# Residue replacements in a nanobody designed against a DUF2384 domain-containing protein

The target was a DUF2384 domain-containing protein from Hyphomicrobiales.

Target sequence: MTPDQIAALNRAISKLFNRWQVDDELGSRILALDAERYRTWRLGELNCPDDDLRLRLSLLLGIHVQLCTFFSKPERGYAWMAKPNDVFGESPLSMLSSGDLNVLVRLQAYLAAETQAPF

Starting nanobody, numbered sequentially along the chain: QVQLQESGGGLVQAGGSLKLSCTASGLTISIYRMGWFRQIARKKREFVASISPGVGRTNYLDSVKGRFIISRDDAKNTLYLQMNSLKPEDTAVYYCAARPVLGIVTDDDPDVYWGQGTQVTVSS

Co-folded model of the target and the binder:
């Protein structure tokens, strides 16, 4: 990943957090950043994310892209992230509040499996 | 409340074509995985074709690939199955189906909504 690609990924996820109405407390948990590093990231000033953060950002983008294959209007994907559902017993955003990387992986895998289902 | 109503079935000669329609009420087809199934006498209901919500990725039973085309018109809330090069083996009752995806359901949604079926008979 080039520095320009990293910067674009940061901006994309920062914008996505606005669309998902993710506040600073939730956002810092999702990215596993303390409050100071999260604020720096939000300002576009965290220039060298480590491997864990890059993976989290990539998984979040993948989740958004996958939702766009299900919904022609992206707003429906934003709403899906916030709405409790029977698959998880809670909303996807509530799941992600644990900060557990494996939850991000499982959510992305769930969406991939739904895409590949023949019916 | 939710109703899937099939139409367009009938009797057709082998090699002929039919276009089935399924009009939905009580649900918006654009956010469901929609499909066609068929049931041949004394056999289990068989998957024929499906179209996903959003970008509309399609899947087909191998024996109908290239002959059948699933499509939808979201503005008319209607699912279609264009059936070309029909064979006597395609004779069946054809059912429209809708599956909720991603846990996007009302409180009382079943696993799958089914239509009442339309008969397609292909004569030799």
């Amino acid at each position: 990943m080039t520095p320009d690609q990293i910067a674009a990924l940061n901006r994309a996820i920062s914008k996505l957090f606005n669309r998902w109405q993710v506040d600073d407390e939730l956002g810092s948990r999702i990215l596993a950043l303390d409050a100071e590093r999260y604020r720096t990231w939000r300002l576009g000033e965290l220039n060298c994310p480590d491997d864990d953060l890059r993976l989290r950002l990539s998984l979040l983008l993948g989740i958004h892209v996958q939702l766009c294959t299900f919904f022609s209007k992206p707003e429906r994907g934003y709403a899906w992230m916030a709405k409790p559902n029977d698959v998880f017993g809670e909303s996807p955003l509530s799941m992600l509040s644990s900060g557990d990387l494996n939850v991000l992986v499982r959510l992305q895998a769930y969406l991939a499996a739904e895409t590949q289902a023949p019916f | 409340q939710v109703q899937l109503q099939e139409s367009g079935g009938g009797l057709v000669q082998a090699g002929g074509s039919l276009k089935l329609s399924c009009t939905a009420s009580g649900l918006t087809i654009s956010i469901y995985r929609m499909g066609w199934f068929r049931q041949i006498a004394r056999k289990k209901r068989e998957f024929v074709a499906s179209i996903s919500p959003g970008v509309g990725r399609t899947n087909y039973l191998d024996s109908v690939k290239g002959r059948f085309i699933i499509s939808r018109d979201d503005a008319k809330n209607t699912l279609y199955l264009q059936m070309n090069s029909l064979k006597p083996e395609d004779t069946a009752v054809y059912y429209c189906a809708a599956r909720p995806v991603l846990g996007i359901v009302t409180d009382d949604d079943p696993d799958v909504y089914w239509g009442q079926g339309t008969q397609v008979t292909v004569s030799s």

All structures and binding changes came from computational predictions, and none was measured.

## p.Gly54Thr and p.Val101Ala

With p.Gly54Thr in CDR2 and p.Val101Ala in CDR3, the predicted interface was worse than that of the parent (the best design so far), which was retained. In the parent, Gly54 made a backbone-to-backbone hydrogen bond with target Phe70, and Val101 lay against the same residue. The mutant could not be placed reliably on the target. Threonine may have strained the loop, or alanine may have covered too little of Phe70, but the effects were not separated.

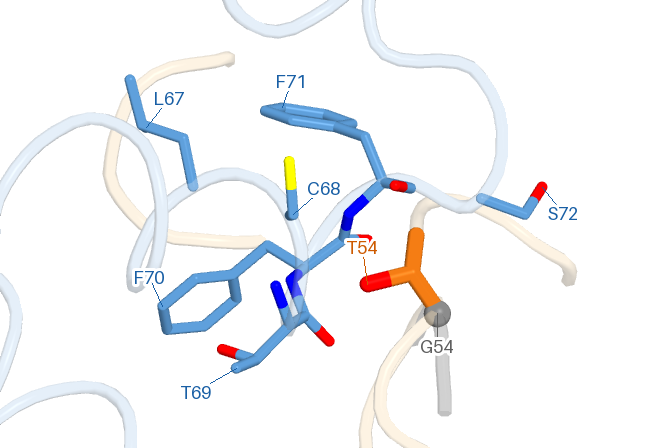
Binder p.Gly54Thr, overlaid on the parent's pose, with the old residue in gray, the new in orange and target residues including Thr69 and Phe70 in blue. Dashes in these pictures mark polar contacts in a single prediction; a bond that most other predictions lack is treated as absent in the text.

## p.Arg33Asn

Predicted binding deteriorated with p.Arg33Asn in CDR1, and the parent was kept. Arg33 had hydrogen-bonded to the backbone of target Glu114 while resting against target Phe119. The mutant had no dependable binding mode, plausibly because asparagine was too short to do both jobs.

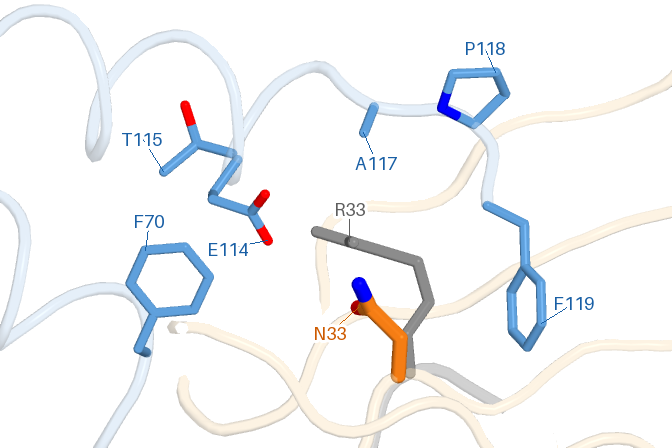
Binder p.Arg33Asn near target Glu114, Pro118 and Phe119.

## p.Leu102Phe

The CDR3 replacement p.Leu102Phe was expected to weaken the complex and was not carried forward. Leu102 had nestled among target Phe70, Phe71, Trp80 and Glu114, with its backbone hydrogen-bonded to Trp80 and Glu114. The mutant's placement was uncertain. Although phenylalanine is also hydrophobic, its larger, flat ring may not have fitted the space that leucine filled.

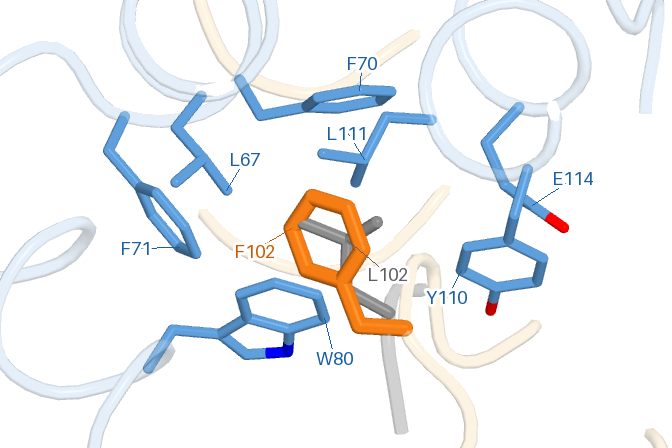
Binder p.Leu102Phe among target Phe70, Phe71, Trp80 and Glu114.

## p.Arg57Ile

In CDR2, p.Arg57Ile strengthened modelled binding, and this mutant became the parent. Arg57 had hydrogen-bonded to the backbone of target Thr115 and to target Gln116, against which it also lay. Ile57 only grazed Thr115, so the contacts did not explain the gain. Hydrogen bonds from a long, flexible side chain can be worth little once the costs of ordering it and displacing water are paid.

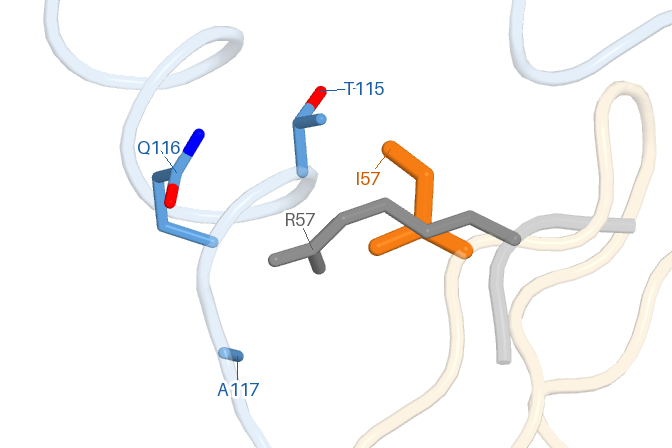
Binder p.Arg57Ile beside target Thr115, Gln116 and Ala117.

## p.Arg99Gly and p.Gly103Tyr

Together, p.Arg99Gly and p.Gly103Tyr in CDR3 gave a far poorer predicted interface than the parent's, and both were dropped. Arg99 had leaned on target Phe119, while Gly103 had lightly contacted target Asn85, Val87 and Tyr110. No reliable complex emerged for the mutant. Removing the arginine side chain could have uncovered Phe119, and adding a tyrosine could have crowded the loop against the target.

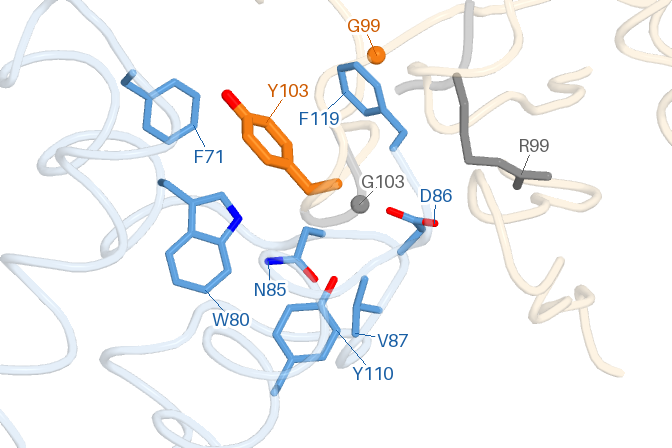
Binder p.Arg99Gly and p.Gly103Tyr with target Asn85, Val87, Tyr110 and Phe119.

## p.Gly54Ser

Computed binding fell with p.Gly54Ser, leaving the parent in place. In this parent, Gly54 made only glancing contact with target Thr69 and Phe70, and the mutant's position on the target was unresolved. That even serine was disfavored suggested that this part of CDR2 needed either glycine's backbone freedom or its lack of a side chain.

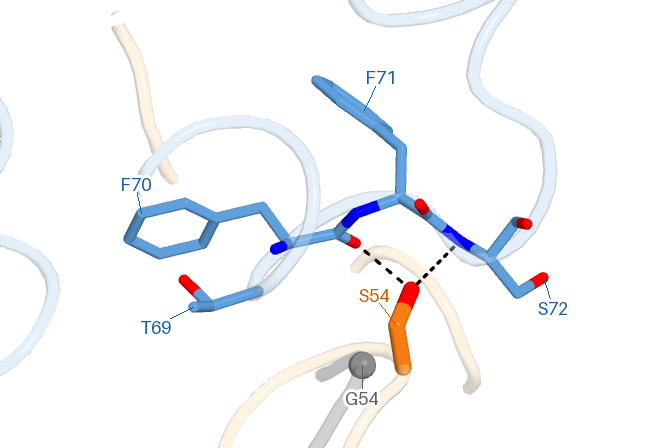
Binder p.Gly54Ser beside target Thr69, Phe70, Phe71 and Ser72.

## p.Ile57Thr and p.Ile104Leu

The combination of p.Ile57Thr in CDR2 and p.Ile104Leu in CDR3 was expected to loosen the complex and was set aside. Thr57 lost the light contact that isoleucine had made with target Thr115. Ile104 had packed against target Phe71 and Trp80, whereas Leu104 merely brushed them. Moving the side-chain branch may have spoiled the fit to these rings, although either replacement could have caused the decline.

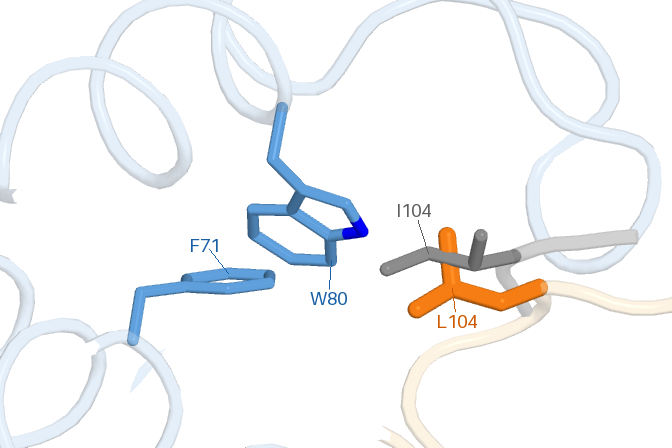
Binder p.Ile104Leu with target Phe71 and Trp80.

## p.Ser52Leu

The CDR2 replacement p.Ser52Leu strengthened predicted binding and was carried forward. Ser52 had made no consistent contact, whereas Leu52 reached target Phe70 and Thr115. Elsewhere, binder Arg33 gained a salt bridge with target Glu114, and binder Leu102 gained packing against target Leu111. Leucine probably covered nonpolar surface beyond the reach of the small, polar serine and helped nearby residues settle.

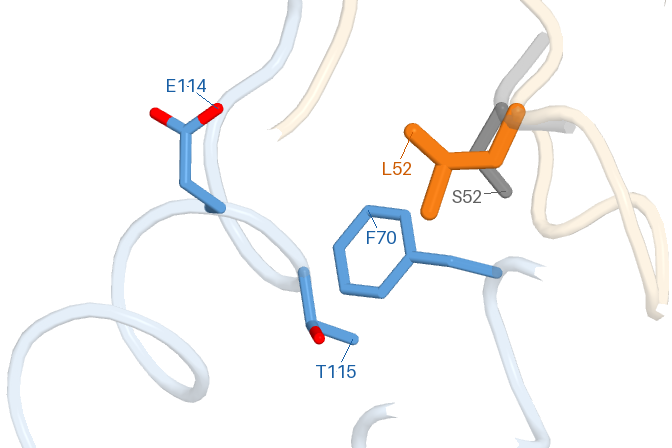
Binder p.Ser52Leu near target Phe70, Glu114 and Thr115.

## p.Met34Tyr and p.Val101Ile

For p.Met34Tyr in CDR1 with p.Val101Ile in CDR3, the modelled interface was better than the parent's, and both entered the new parent. Ile101, larger by one carbon, kept valine's contact with target Phe70 and extended to target Phe71. Tyr34, like methionine, only skimmed target Phe119.

Binder Ser30 also gained a hydrogen bond to target Arg76, binder Gly103 a backbone-to-backbone hydrogen bond with target Asp86, and binder Val105 packing against target Asn85. These changes suggested a broader adjustment of the loops, which this mutant alone could not assign to either replacement.

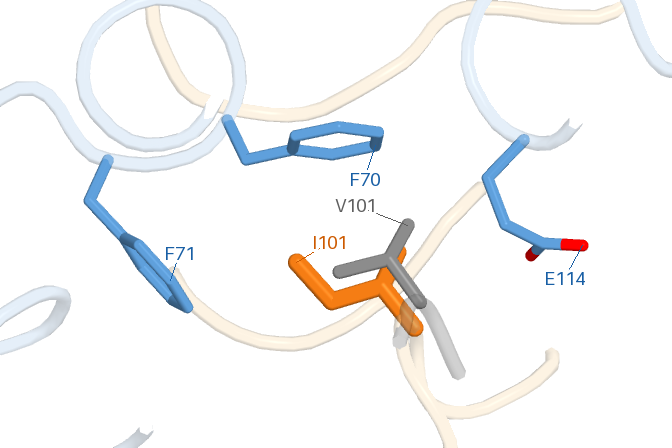
Binder p.Val101Ile near target Phe70, Phe71 and Glu114.

## p.Leu102Val

With p.Leu102Val, predicted binding deteriorated sharply, and the parent was retained. Leu102 had occupied a largely hydrophobic pocket formed by target Phe70, Phe71, Trp80, Tyr110, Leu111 and Glu114, with its backbone hydrogen-bonded to Trp80. The mutant could not be positioned with confidence. Valine was probably too short to fill the pocket, which, with the phenylalanine result, pointed to a requirement for shape as well as hydrophobicity.

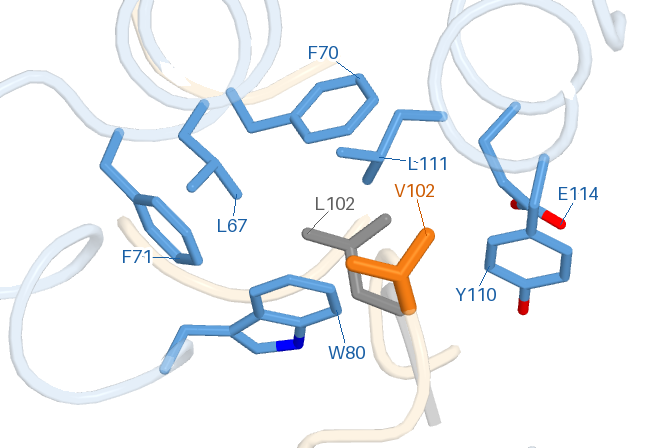
Binder p.Leu102Val among target Phe70, Phe71, Trp80, Tyr110 and Leu111.

## p.Arg99Pro and p.Ile104Val

The CDR3 pair p.Arg99Pro and p.Ile104Val was expected to weaken the complex greatly and was discarded. In the parent, Arg99 lay against target Phe119, and Ile104 against target Phe71 and Trp80. The mutant had no well-defined binding mode. Both new side chains offered less packing surface, and proline may also have distorted the loop's backbone.

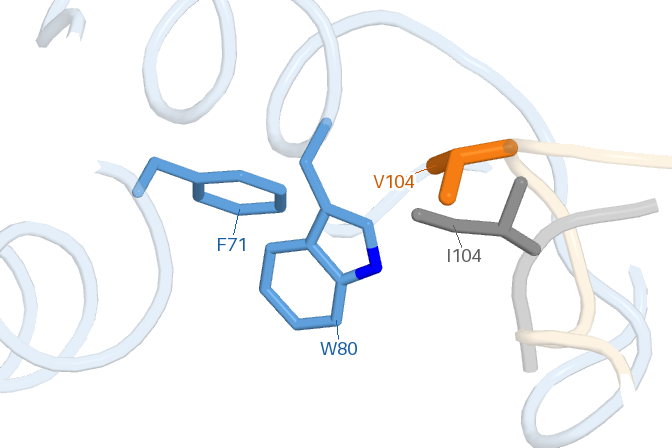
Binder p.Ile104Val, overlaid on the parent's pose, with target Phe71 and Trp80.

## p.Tyr34Gly and p.Ile104Phe

Introducing p.Tyr34Gly and p.Ile104Phe greatly weakened modelled binding, so neither was kept. Direct contacts changed little: Gly34 remained at the fringe of target Phe119, and Phe104 still lay against target Phe71 and Trp80.

However, binder Ser30 lost its hydrogen bond to target Arg76, and binder Arg33 its salt bridge with target Glu114. Binder Leu102 lost packing against target Tyr110, although its backbone gained a hydrogen bond to Glu114. Binder Asp107 also came close to the like-charged target Asp86. Removing the tyrosine ring, enlarging residue 104, or both may have shifted the loops.

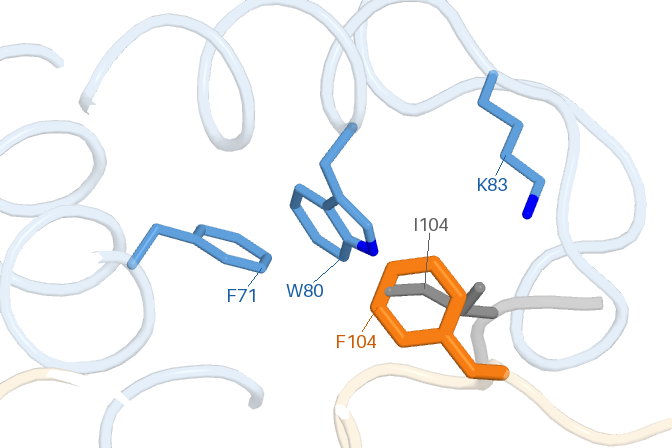
Binder p.Ile104Phe near target Phe71, Trp80 and Lys83.

## p.Gly54Arg and p.Leu102Phe

The computed interface for p.Gly54Arg with p.Leu102Phe was far worse than that of the parent, which stayed in place. Gly54 had shared a backbone hydrogen bond with target Phe70, and Leu102 had filled the pocket around target Trp80. No trustworthy arrangement was found for the mutant. Phenylalanine had already been disfavored alone in the starting design, and arginine may have further hindered the close approach of the backbones.

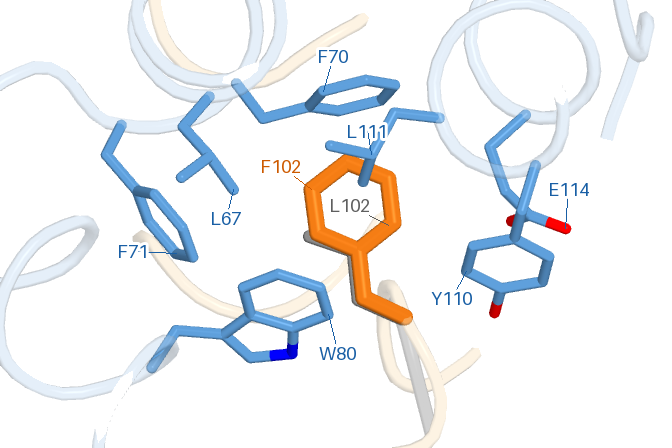
Binder p.Leu102Phe with target Phe70, Trp80, Tyr110 and Leu111.

## p.Val105Arg

Predicted binding declined with p.Val105Arg in CDR3, and valine was retained. Val105 had rested on target Asn85, whereas Arg105 made only marginal contact with target Asp86 and formed no salt bridge despite the opposite charges. Binder Ile101 also lost packing against target Phe71, as did binder Leu102 against target Leu111. The long, charged side chain may have unsettled the adjoining hydrophobic stretch.

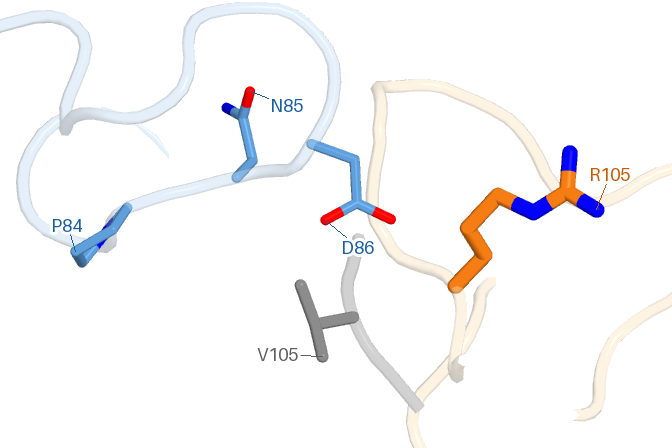
Binder p.Val105Arg beside target Pro84, Asn85 and Asp86.

## p.Tyr34Met

The reversion p.Tyr34Met was expected to weaken the complex, so tyrosine stayed. Either residue barely reached target Phe119. With methionine, however, binder Gly103 lost its backbone hydrogen bond to target Asp86, and binder Val105 its packing against target Asn85. Both contacts had appeared when Tyr34 and Ile101 were introduced. This mutant isolated a contribution from Tyr34, probably an indirect one through support of CDR3.

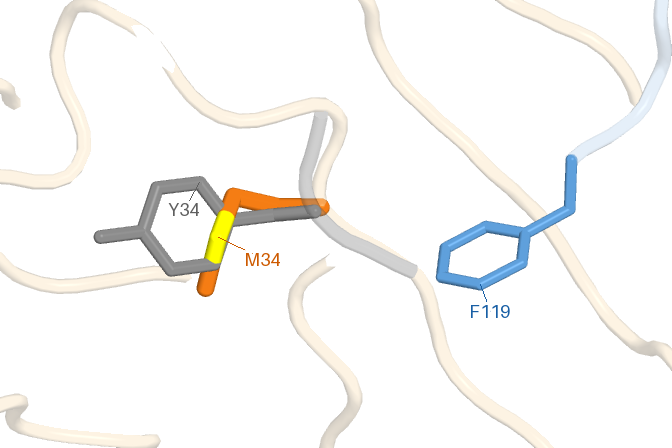
Binder p.Tyr34Met with target Phe119.

## p.Arg99Trp

The replacement p.Arg99Trp severely weakened predicted binding and was rejected. Arg99 had flanked target Phe119, and the mutant could not be seated reliably. An aromatic side chain was thus no substitute, even beside a target ring. Arginine's slender, flexible chain or its charge may have suited the site in a way that the bulky indole did not.

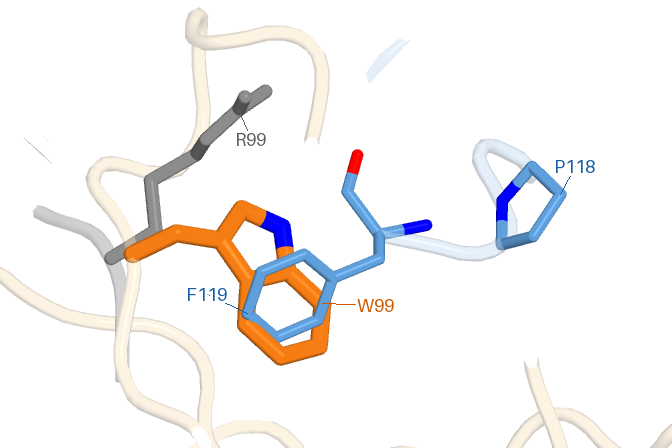
Binder p.Arg99Trp, overlaid on the parent's pose, with target Pro118 and Phe119.

## p.Asp109Asn

With p.Asp109Asn in CDR3, the predicted interface was about equal to that of the parent, which was kept. Neither aspartate nor asparagine made persistent contact with the target, so the negative charge at this position appeared to matter little.

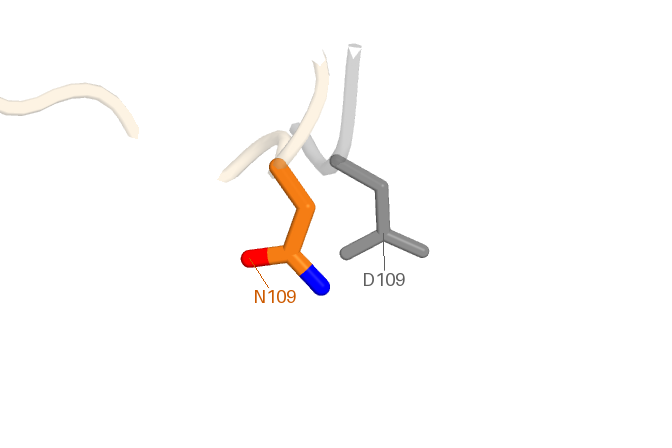
Binder p.Asp109Asn, with no target residue close enough to be drawn.

## p.Leu52Met and p.Arg99Val

When p.Leu52Met was combined with p.Arg99Val, modelled binding fell far below the parent's, and neither was adopted. Leu52 had bridged target Phe70 and Thr115, and Arg99 had bordered target Phe119. The mutant's orientation was uncertain. The more flexible methionine may have packed less snugly, and valine may have been too short to reach Phe119, but their shares could not be distinguished.

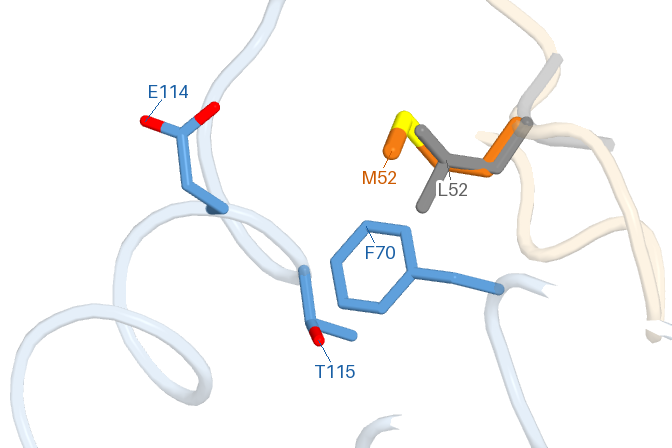
Binder p.Leu52Met, overlaid on the parent's pose, with target Phe70, Glu114 and Thr115.

## Final design

The best design carried p.Met34Tyr, p.Ser52Leu, p.Arg57Ile and p.Val101Ile. It was predicted to bind far better than the starting nanobody, and its interface was modelled with confidence.

Final sequence: QVQLQESGGGLVQAGGSLKLSCTASGLTISIYRYGWFRQIARKKREFVASILPGVGITNYLDSVKGRFIISRDDAKNTLYLQMNSLKPEDTAVYYCAARPILGIVTDDDPDVYWGQGTQVTVSS

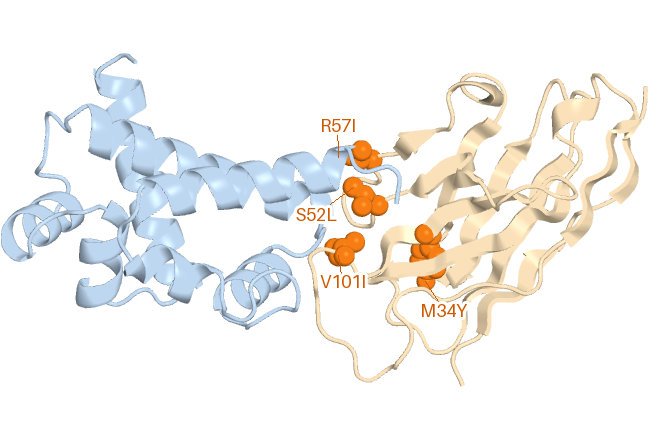
The whole final complex, with the target in pale blue, the binder in pale orange and the side chains that differ from the start as orange spheres.

## What the predictions favored

The predictions favored closely fitted aliphatic side chains over target Phe70, Phe71 and Trp80. Binder Leu102 filled the central pocket, with Leu52, Ile101 and Ile104 around it. At the edges, binder Ile57 beside target Thr115 and binder Val105 beside target Asn85 were each preferred to arginine. Glycines at binder positions 54 and 103 made backbone hydrogen bonds with target Phe70 and Asp86, respectively, and tyrosine at position 34 appeared to support CDR3.

The target's terminal Phe119 formed the other anchor, surrounded by binder Arg33, Phe37, Phe47, Ala97, Arg99 and Val112. Arginine was favored at position 33, where it also paired with target Glu114, and at position 99, where every mutant fared far worse, although only tryptophan was tested alone.

The predictions argued against enlarging or shortening binder Leu102, adding a side chain at position 54, or replacing either of these arginines. Changes to binder Gly103 and Ile104, and an acidic residue close to target Asp86, also accompanied poorer predicted binding, but that evidence came only from paired replacements.